The target was Immunity protein 8 from Nitrobacteraceae.

Target sequence: MKAKVYEGQRTIDGVAVTVDGRTLSTYEEIEQFARTGFEWSYEGEAPRQLAFALLFDHCGDKEIARALSEPFMRSIVANFDNDWALDSNDLDVTITALTNH

Starting nanobody (VHH), numbered sequentially along the chain: EVQLLESGGGEVQPGGSLRLSCAASGFTLSNYSMSWYRQAPGKQREWVSIILSGDGTSYAESVKGRFTISRDNAKNTLYLQMSSLRAEDTAVYYCARIDLSGLKKRLLQSAKYWGQGTLVTVKP

Modelled complex:
């Protein structure tokens, strides 16, 4: 399977989040946690929106993405530095880990 | 200085059990996601298991149900409990700290600090 690659960068013009080079949707029309777009490197509404968007884009399941958005934010998104990358396998591994407490 | 020191390897019969330890110093282990990897002779290093900073765990399909990753935060030590060992589990096992920084560093490819490894041999 061709893995999707998610990337985030902080630039002088703001943050950029892509999936395979294309802008990742915030998916706020599916579930809204923030009105201000994506952020990372801390816990909050905008980092939770990023967590939700990554999970939802990967798995396509709103209920899974919502349920895991907070723990994914705490363990992964809050710990990103200025630039980061995740692929589909990373998301599979993480989803499994978050469901096996 | 960040250091990781694996121990607990040795020879074991098929079906046997071993527990590997990874003593961490220079950082608080519970603040980081930690992984085990292994490398068999002539093969590429492969991911075995991860424990997230929130204590969620995941395993490679080849070891699922047989291996258990855990940690003891009071001892700052990561463990890999191995059971039902098979000949194909023979490898040098490494613990690693996952570093989530840097462009193009994927989660399972983000291991920055490694131990020296401990050899596990499962006799044929």
């Amino acid at each position: 399977m061709k893995a999707k690659v998610y990337e985030g960068q902080r630039t002088i013009d703001g943050v950029a989040v892509t999936v395979d080079g294309r802008t990742l949707s915030t998916y706020e029309e599916i579930e809204q946690f923030a009105r201000t777009g994506f952020e990372w490197s801390y816990e909050g509404e905008a980092p939770r929106q990023l967590a939700f968007a990554l999970l939802f884009d990967h798995c396509g399941d709103k209920e899974i993405a919502r349920a895991l958005s907070e723990p994914f934010m705490r363990s992964i998104v809050a710990n990103f530095d200025n630039d980061w990358a995740l692929d589909s396998n990373d998301l599979d591994v993480t989803i499994t880990a978050l469901t096996n407490h | 200085e960040v250091q990781l020191l694996e121990s607990g390897g040795g020879e074991v019969q098929p079906g046997g059990s071993l527990r590997l330890s990874c003593a961490a110093s220079g950082f608080t282990l519970s603040n980081y996601s930690m992984s085990w990897y292994r490398q068999a002779p002539g093969k590429q290093r492969e991911w075995v298991s991860i424990i997230l900073s929130g204590d969620g765990t995941s395993y490679a399909e080849s070891v699922k149900g047989r291996f258990t990753i855990s940690r003891d935060n009071a001892k700052n030590t990561l463990y890999l409990q191995m059971s039902s060992l098979r000949a194909e589990d023979t490898a040098v096992y490494y613990c690693a700290r996952i570093d989530l920084s840097g462009l193009k560093k994927r989660l399972l490819q983000s291991a920055k600090y490694w131990g020296q490894g401990t050899l596990v041999t499962v006799k044929p």

All structures and outcomes described here were computed, and none was measured in an experiment.

## T to S at position 57

The first mutant changed T to S at position 57, in the binder's CDR2, and scored level with its parent, the starting design. Both residues made a backbone-to-backbone hydrogen bond with target A97, which did not require threonine's methyl group. Serine added a backbone hydrogen bond to target N100 without evident benefit. The change was not kept.

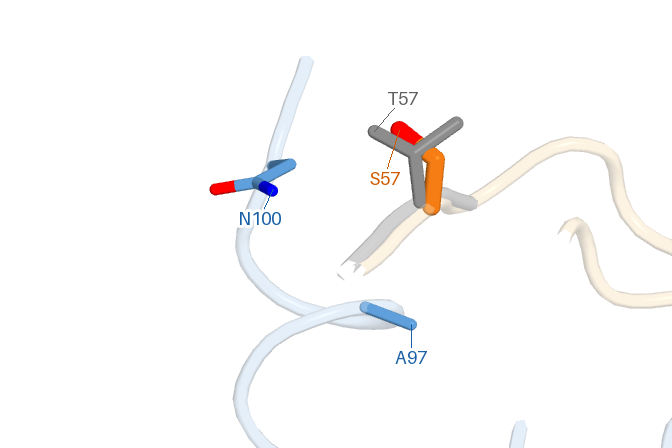
T to S at position 57, with the old side chain in gray, the new one in orange and target A97 and N100 in blue. Here and below, any dashes link polar atoms that lie close in one sampled model; the text follows the consensus of the predictions, so the two can differ.

## S to I at position 53

Changing S to I at position 53, also in CDR2, was strongly favored by the calculation. Serine had only grazed target S75 and N79, whereas isoleucine made a backbone hydrogen bond to S75, and binder L100 gained packing against target F80. Since the new bond came from the backbone, the larger side chain may have helped by settling the loops against the target. This mutant became the parent.

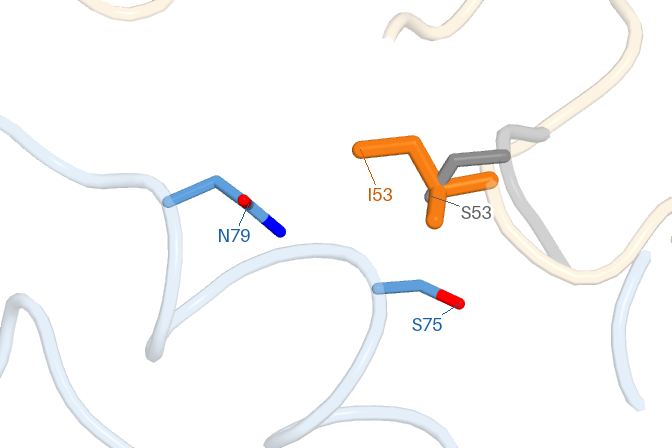
S to I at position 53, beside target S75 and N79.

## L to K at position 100

With L to K at position 100, in CDR3, the nanobody was predicted to bind more weakly. Leucine had rested against target N79 and F80 and shared a backbone hydrogen bond with D81. Lysine retained only the N79 contact, suggesting that a flexible, charged side chain was a poorer partner for the aromatic ring of F80. The parent kept leucine.

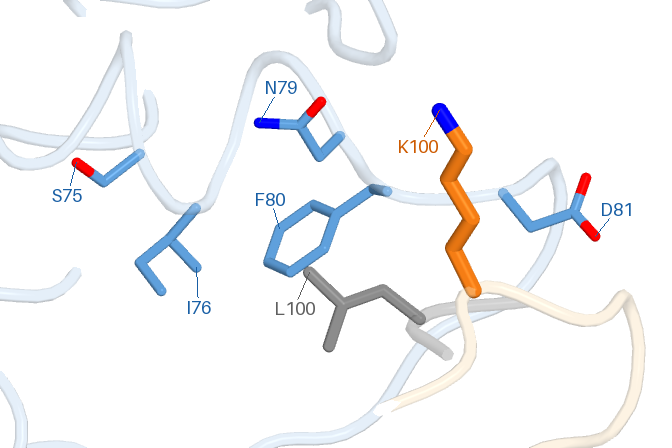
L to K at position 100, with target S75, I76, N79, F80 and D81.

## R to S at position 106

The modelled interaction was essentially unchanged by R to S at position 106, in CDR3. Arginine had packed against target D87 and formed a salt bridge with it, while serine made only glancing contact with target A85, D87 and D90. The salt bridge apparently offered little net gain, as often happens when water competes for the charged groups. The parent stayed as it was.

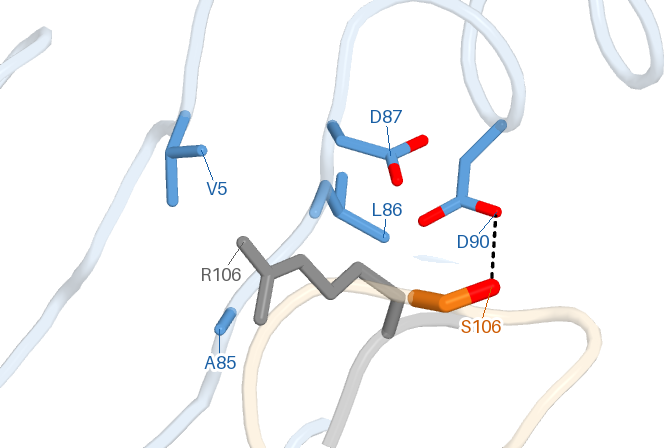
R to S at position 106, near target A85, D87 and D90.

## I to T at position 53

The mutant with I to T at position 53 scored below the parent. The backbone hydrogen bond to target S75 gave way to a faint contact, and new packing between binder R106 and target L86 did not compensate. Threonine is branched like isoleucine but small and polar like serine, so bulk or nonpolar character seemed to matter more than branching. Isoleucine was retained.

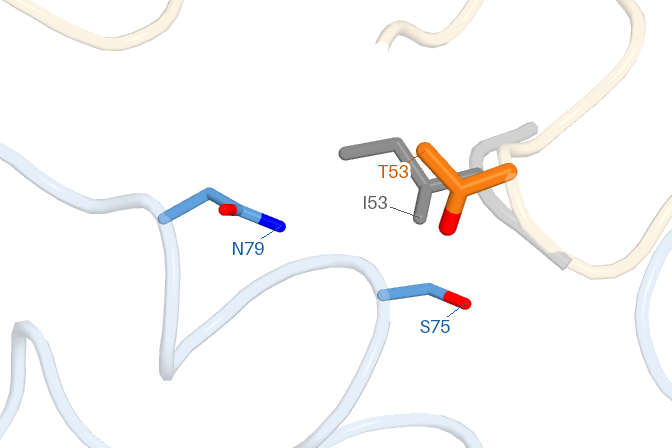
I to T at position 53, beside target S75 and N79.

## Changes at positions 33, 105 and 107

This mutant combined S to L at position 33 in CDR1 with K to V at position 105 and L to F at position 107 in CDR3, and it scored about the same as the parent. Binder L33 reached target I76, where serine had had no stable partner. V105, like the lysine before it, only skimmed the target, and F107 preserved leucine's packing and backbone hydrogen bond with target D90.

Elsewhere, binder L52 lost its packing against target S75, and binder S58 and L100 lost hydrogen bonds to the backbones of target V93 and D81, respectively. Gains and losses may have cancelled, but the individual effects could not be separated. The combination was not adopted.

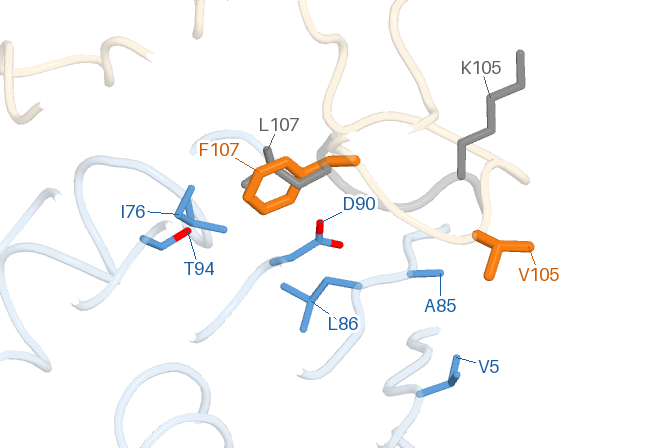
L to F at position 107 and K to V at position 105, with target V5, I76, A85, L86 and D90.

## Changes at positions 33, 56 and 107

Together, S to L at position 33, G to A at position 56 and L to F at position 107 made the modelled interaction stronger. In CDR2, glycine had lightly brushed target A97 and H101, while alanine packed against both and against target L98. Binder L33 and F107 each gained contact with target I76, and F107 maintained the contacts with target D90. Added nonpolar packing was a plausible explanation, although this comparison alone could credit no single change. All three passed into the new parent.

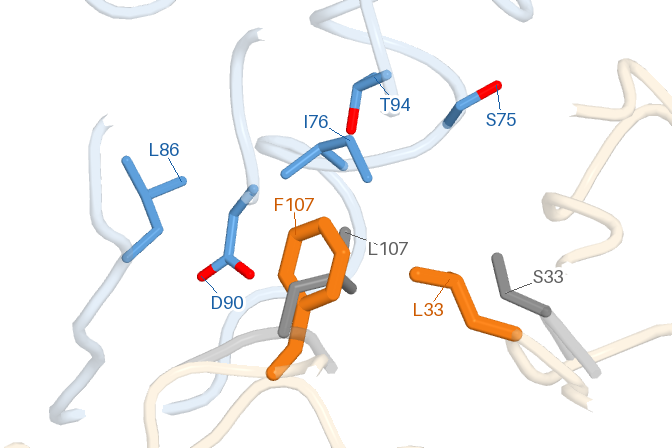
L to F at position 107 and S to L at position 33, with target S75, I76, L86 and D90.

## A to G at position 56

Reverting A to G at position 56 was disfavored by the calculation. Without the methyl group, packing against target A97, L98 and H101 shrank to marginal contact with A97 and H101, although binder S58 picked up target T96. This single change showed that alanine contributed to the parent's standing, probably by filling a small space or by restraining the loop. Alanine stayed.

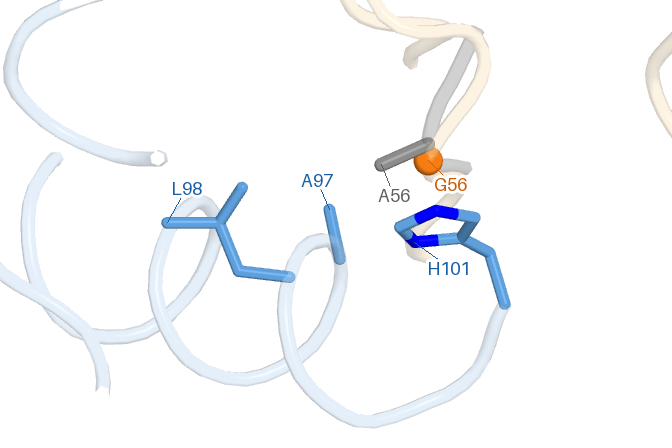
A to G at position 56, facing target A97, L98 and H101.

## I to V at position 50

The calculation was indifferent to I to V at position 50, in CDR2. Either side chain lay just within reach of target V93, so removing one carbon presumably cost little packing. The parent kept isoleucine.

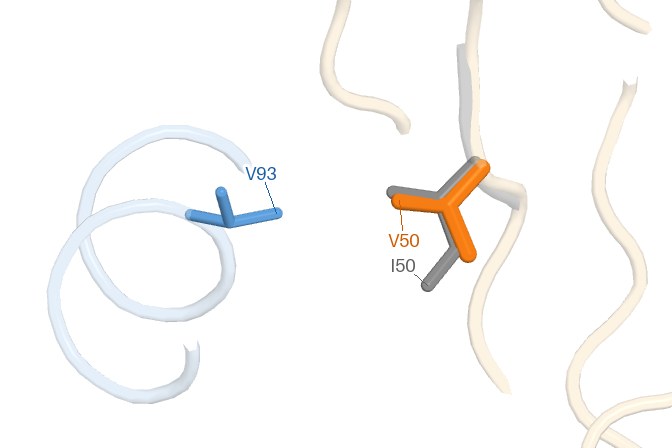
I to V at position 50, next to target V93.

## Changes at positions 33, 100 and 107

A mutant carrying L to S at position 33, L to Y at position 100 and F to Y at position 107 was expected to be a weaker binder. Binder S33 lost target I76 and only grazed S75. Binder Y100 retained target I76 and F80 but exchanged N79 for L86. Binder Y107 still lay against target D90, yet lost both its backbone hydrogen bond to that residue and its contact with I76.

Each change added a hydroxyl group, and thinner nonpolar cover around target I76 may have been the cost. No one change could be blamed, and none was kept.

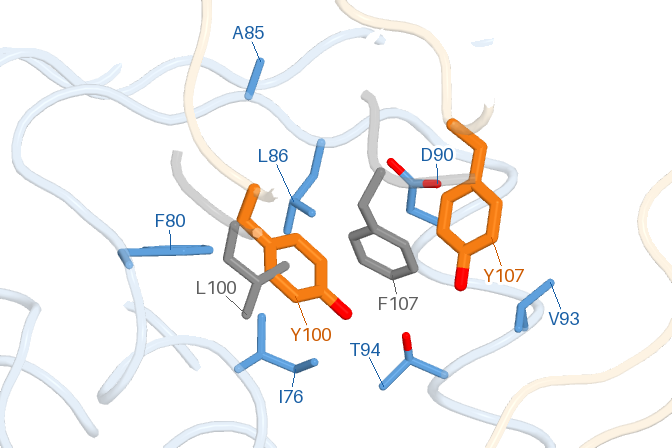
L to Y at position 100 and F to Y at position 107, with target I76, F80, L86 and D90.

## L to G at position 100

The modelled interaction became much weaker with L to G at position 100. Leucine had packed against target I76, N79 and F80, whereas glycine made only slight contact with target F80, D81, D83 and W84. Binder L103 also came away from target D83. Taken with the lysine mutant, this suggested a need for nonpolar bulk here, and glycine's flexibility may have further loosened CDR3. Leucine remained.

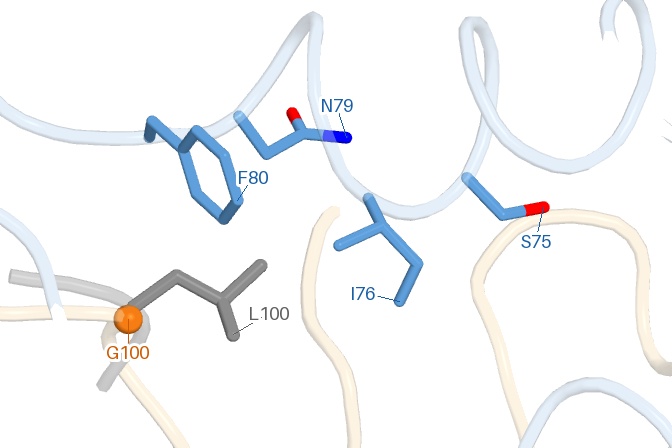
L to G at position 100, with target S75, I76, N79 and F80.

## R to S at position 106 in a different parent

Made in the parent that now carried L33, A56 and F107, R to S at position 106 was predicted to bind more tightly. Arginine in this parent lay against target V5 and D87 without a salt bridge. Serine traded that packing for a hydrogen bond to target D90, which it had not formed in the earlier, neutral comparison. The value of the change therefore seemed to depend on its surroundings, possibly including the neighboring binder F107. This mutant became the parent.

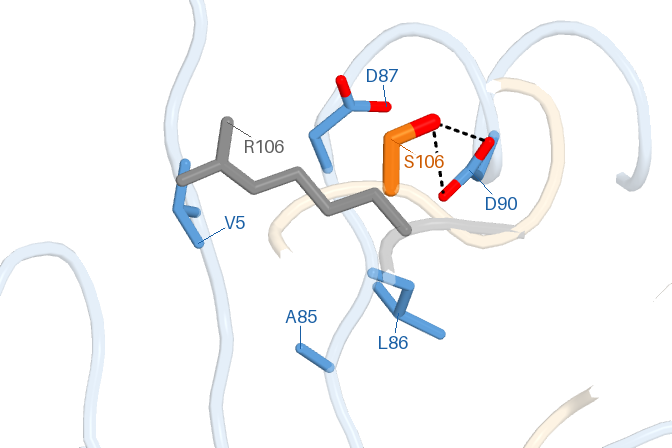
R to S at position 106, with target V5, D87 and D90.

## L to Q at position 33

Changing L to Q at position 33 left predicted binding about where it was. Leucine's packing against target I76 was replaced by a hydrogen bond from glutamine to the backbone of target S75, while binder L52 lost its own contact with S75. The polar bond appeared to offset the lost packing, so this position did not strictly require a nonpolar residue. The parent retained leucine.

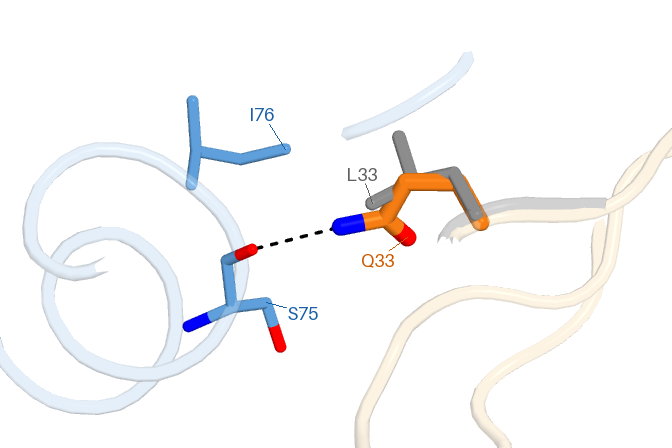
L to Q at position 33, beside target S75 and I76.

## S to L at position 106

The calculation disfavored S to L at position 106. Leucine lay along target A85, L86 and D87 but could not supply serine's hydrogen bond to D90. Backbone pairing also shifted, as binder G102 lost its bond with target A85 and binder L100 gained one with target D81. Both arginine and leucine had now fared worse than serine in this setting, suggesting that a small hydrogen-bonding residue was worth more than extra packing. Serine was kept.

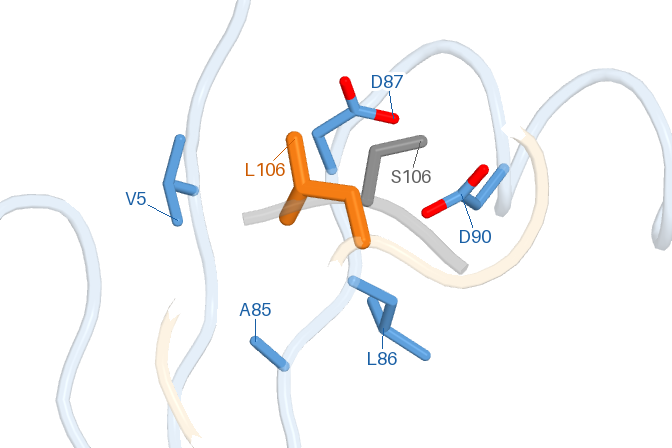
S to L at position 106, with target A85, L86, D87 and D90.

## K to E at position 105

The charge reversal K to E at position 105 scored on a par with the parent. Both residues packed against target V5 and formed a backbone-to-backbone hydrogen bond with target D87. Neither contact relied on the charged tip, which probably explained the tolerance. Lysine stayed in place.

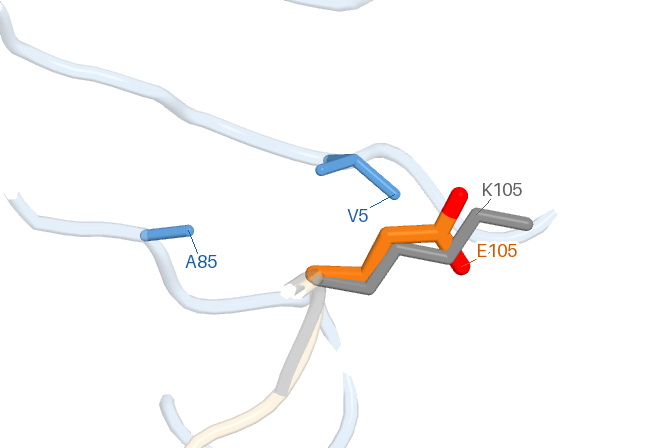
K to E at position 105, near target V5 and A85.

## Changes at positions 52, 106 and 108

The mutant with L to N at position 52, S to R at position 106 and L to G at position 108 scored far below the parent. In the parent, L52 in CDR2 had packed against target S75, A97 and L98, and S106 had bonded to target D90. L108 in CDR3 had lain against target D90 and V93, with a backbone hydrogen bond to D90.

The mutant could not be placed reliably on the target, so its contacts offered no explanation. Losing two leucines from the interface was a plausible cause, but neither was tested alone. The parent was retained.

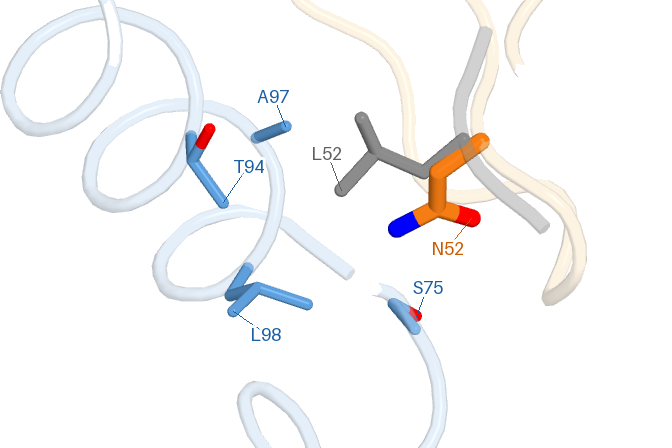
L to N at position 52, with the mutant overlaid on the parent's pose beside target S75, T94, A97 and L98.

## F to E at position 107

With F to E at position 107, the nanobody was expected to be a much weaker binder. Phenylalanine had packed against target L86 and D90. Glutamate kept the backbone hydrogen bond to D90 but turned to target A85, touching it and bonding to its backbone. Binder L33 lost target I76, binder G102 lost its backbone bond with A85, and binder L103 lost target E7.

New hydrogen bonds from binder L100 to target D81 and from binder S106 to target D87 did not make up the difference. A negative charge was probably unwelcome beside the target's nonpolar L86 and acidic D90. Phenylalanine was kept.

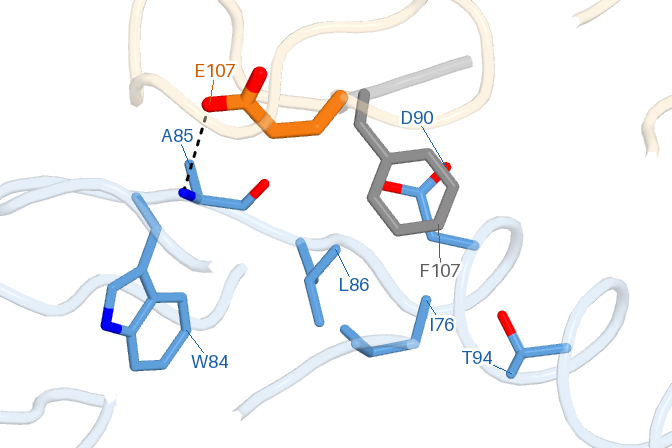
F to E at position 107, with target I76, A85, L86 and D90.

## The resulting design

The best design was the parent formed when serine was adopted at position 106, and it scored far above the starting nanobody, with a confidently predicted interface. It carried S to L at position 33, S to I at position 53, G to A at position 56, R to S at position 106 and L to F at position 107.

Final sequence: EVQLLESGGGEVQPGGSLRLSCAASGFTLSNYLMSWYRQAPGKQREWVSIILIGDATSYAESVKGRFTISRDNAKNTLYLQMSSLRAEDTAVYYCARIDLSGLKKSFLQSAKYWGQGTLVTVKP

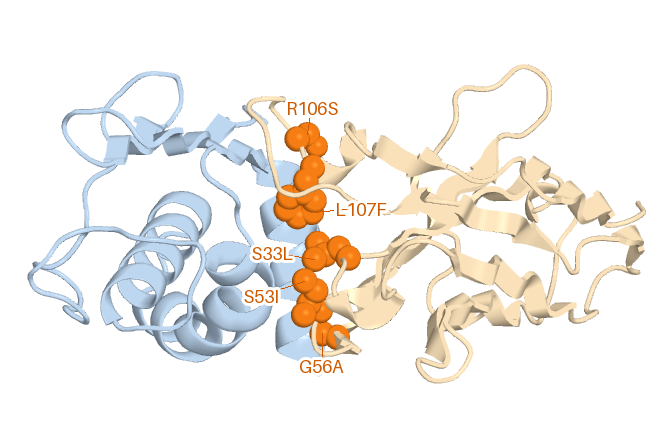
The whole final complex, with the target in pale blue, the binder in pale orange and the side chains that differ from the start as orange spheres.

## What the predictions favored

In CDR3, the predictions favored leucine at position 100 against target I76, N79 and F80, and a large nonpolar residue such as phenylalanine at position 107 against target L86 and D90. Serine was preferred at position 106 when it could hydrogen-bond to D90. The loop also bonded through its backbone, from G102 to target D83 and A85, from K105 to target D87, and from F107 and L108 to target D90.

In CDR2, they favored isoleucine over small polar residues at position 53, near target S75 and N79, and alanine over glycine at position 56, against target A97, L98 and H101. Binder L52 covered target S75, A97 and L98, while binder W47, S58 and L108 gathered around target V93, although their separate contributions were not tested. The alternatives tried singly at binder positions 33, 50, 57 and 105 were tolerated.

The single changes most strongly disfavored were glycine at position 100 and glutamate at position 107. The predictions also argued against lysine at position 100, leucine at position 106, and the combinations that replaced several nonpolar interface residues with smaller or more polar ones.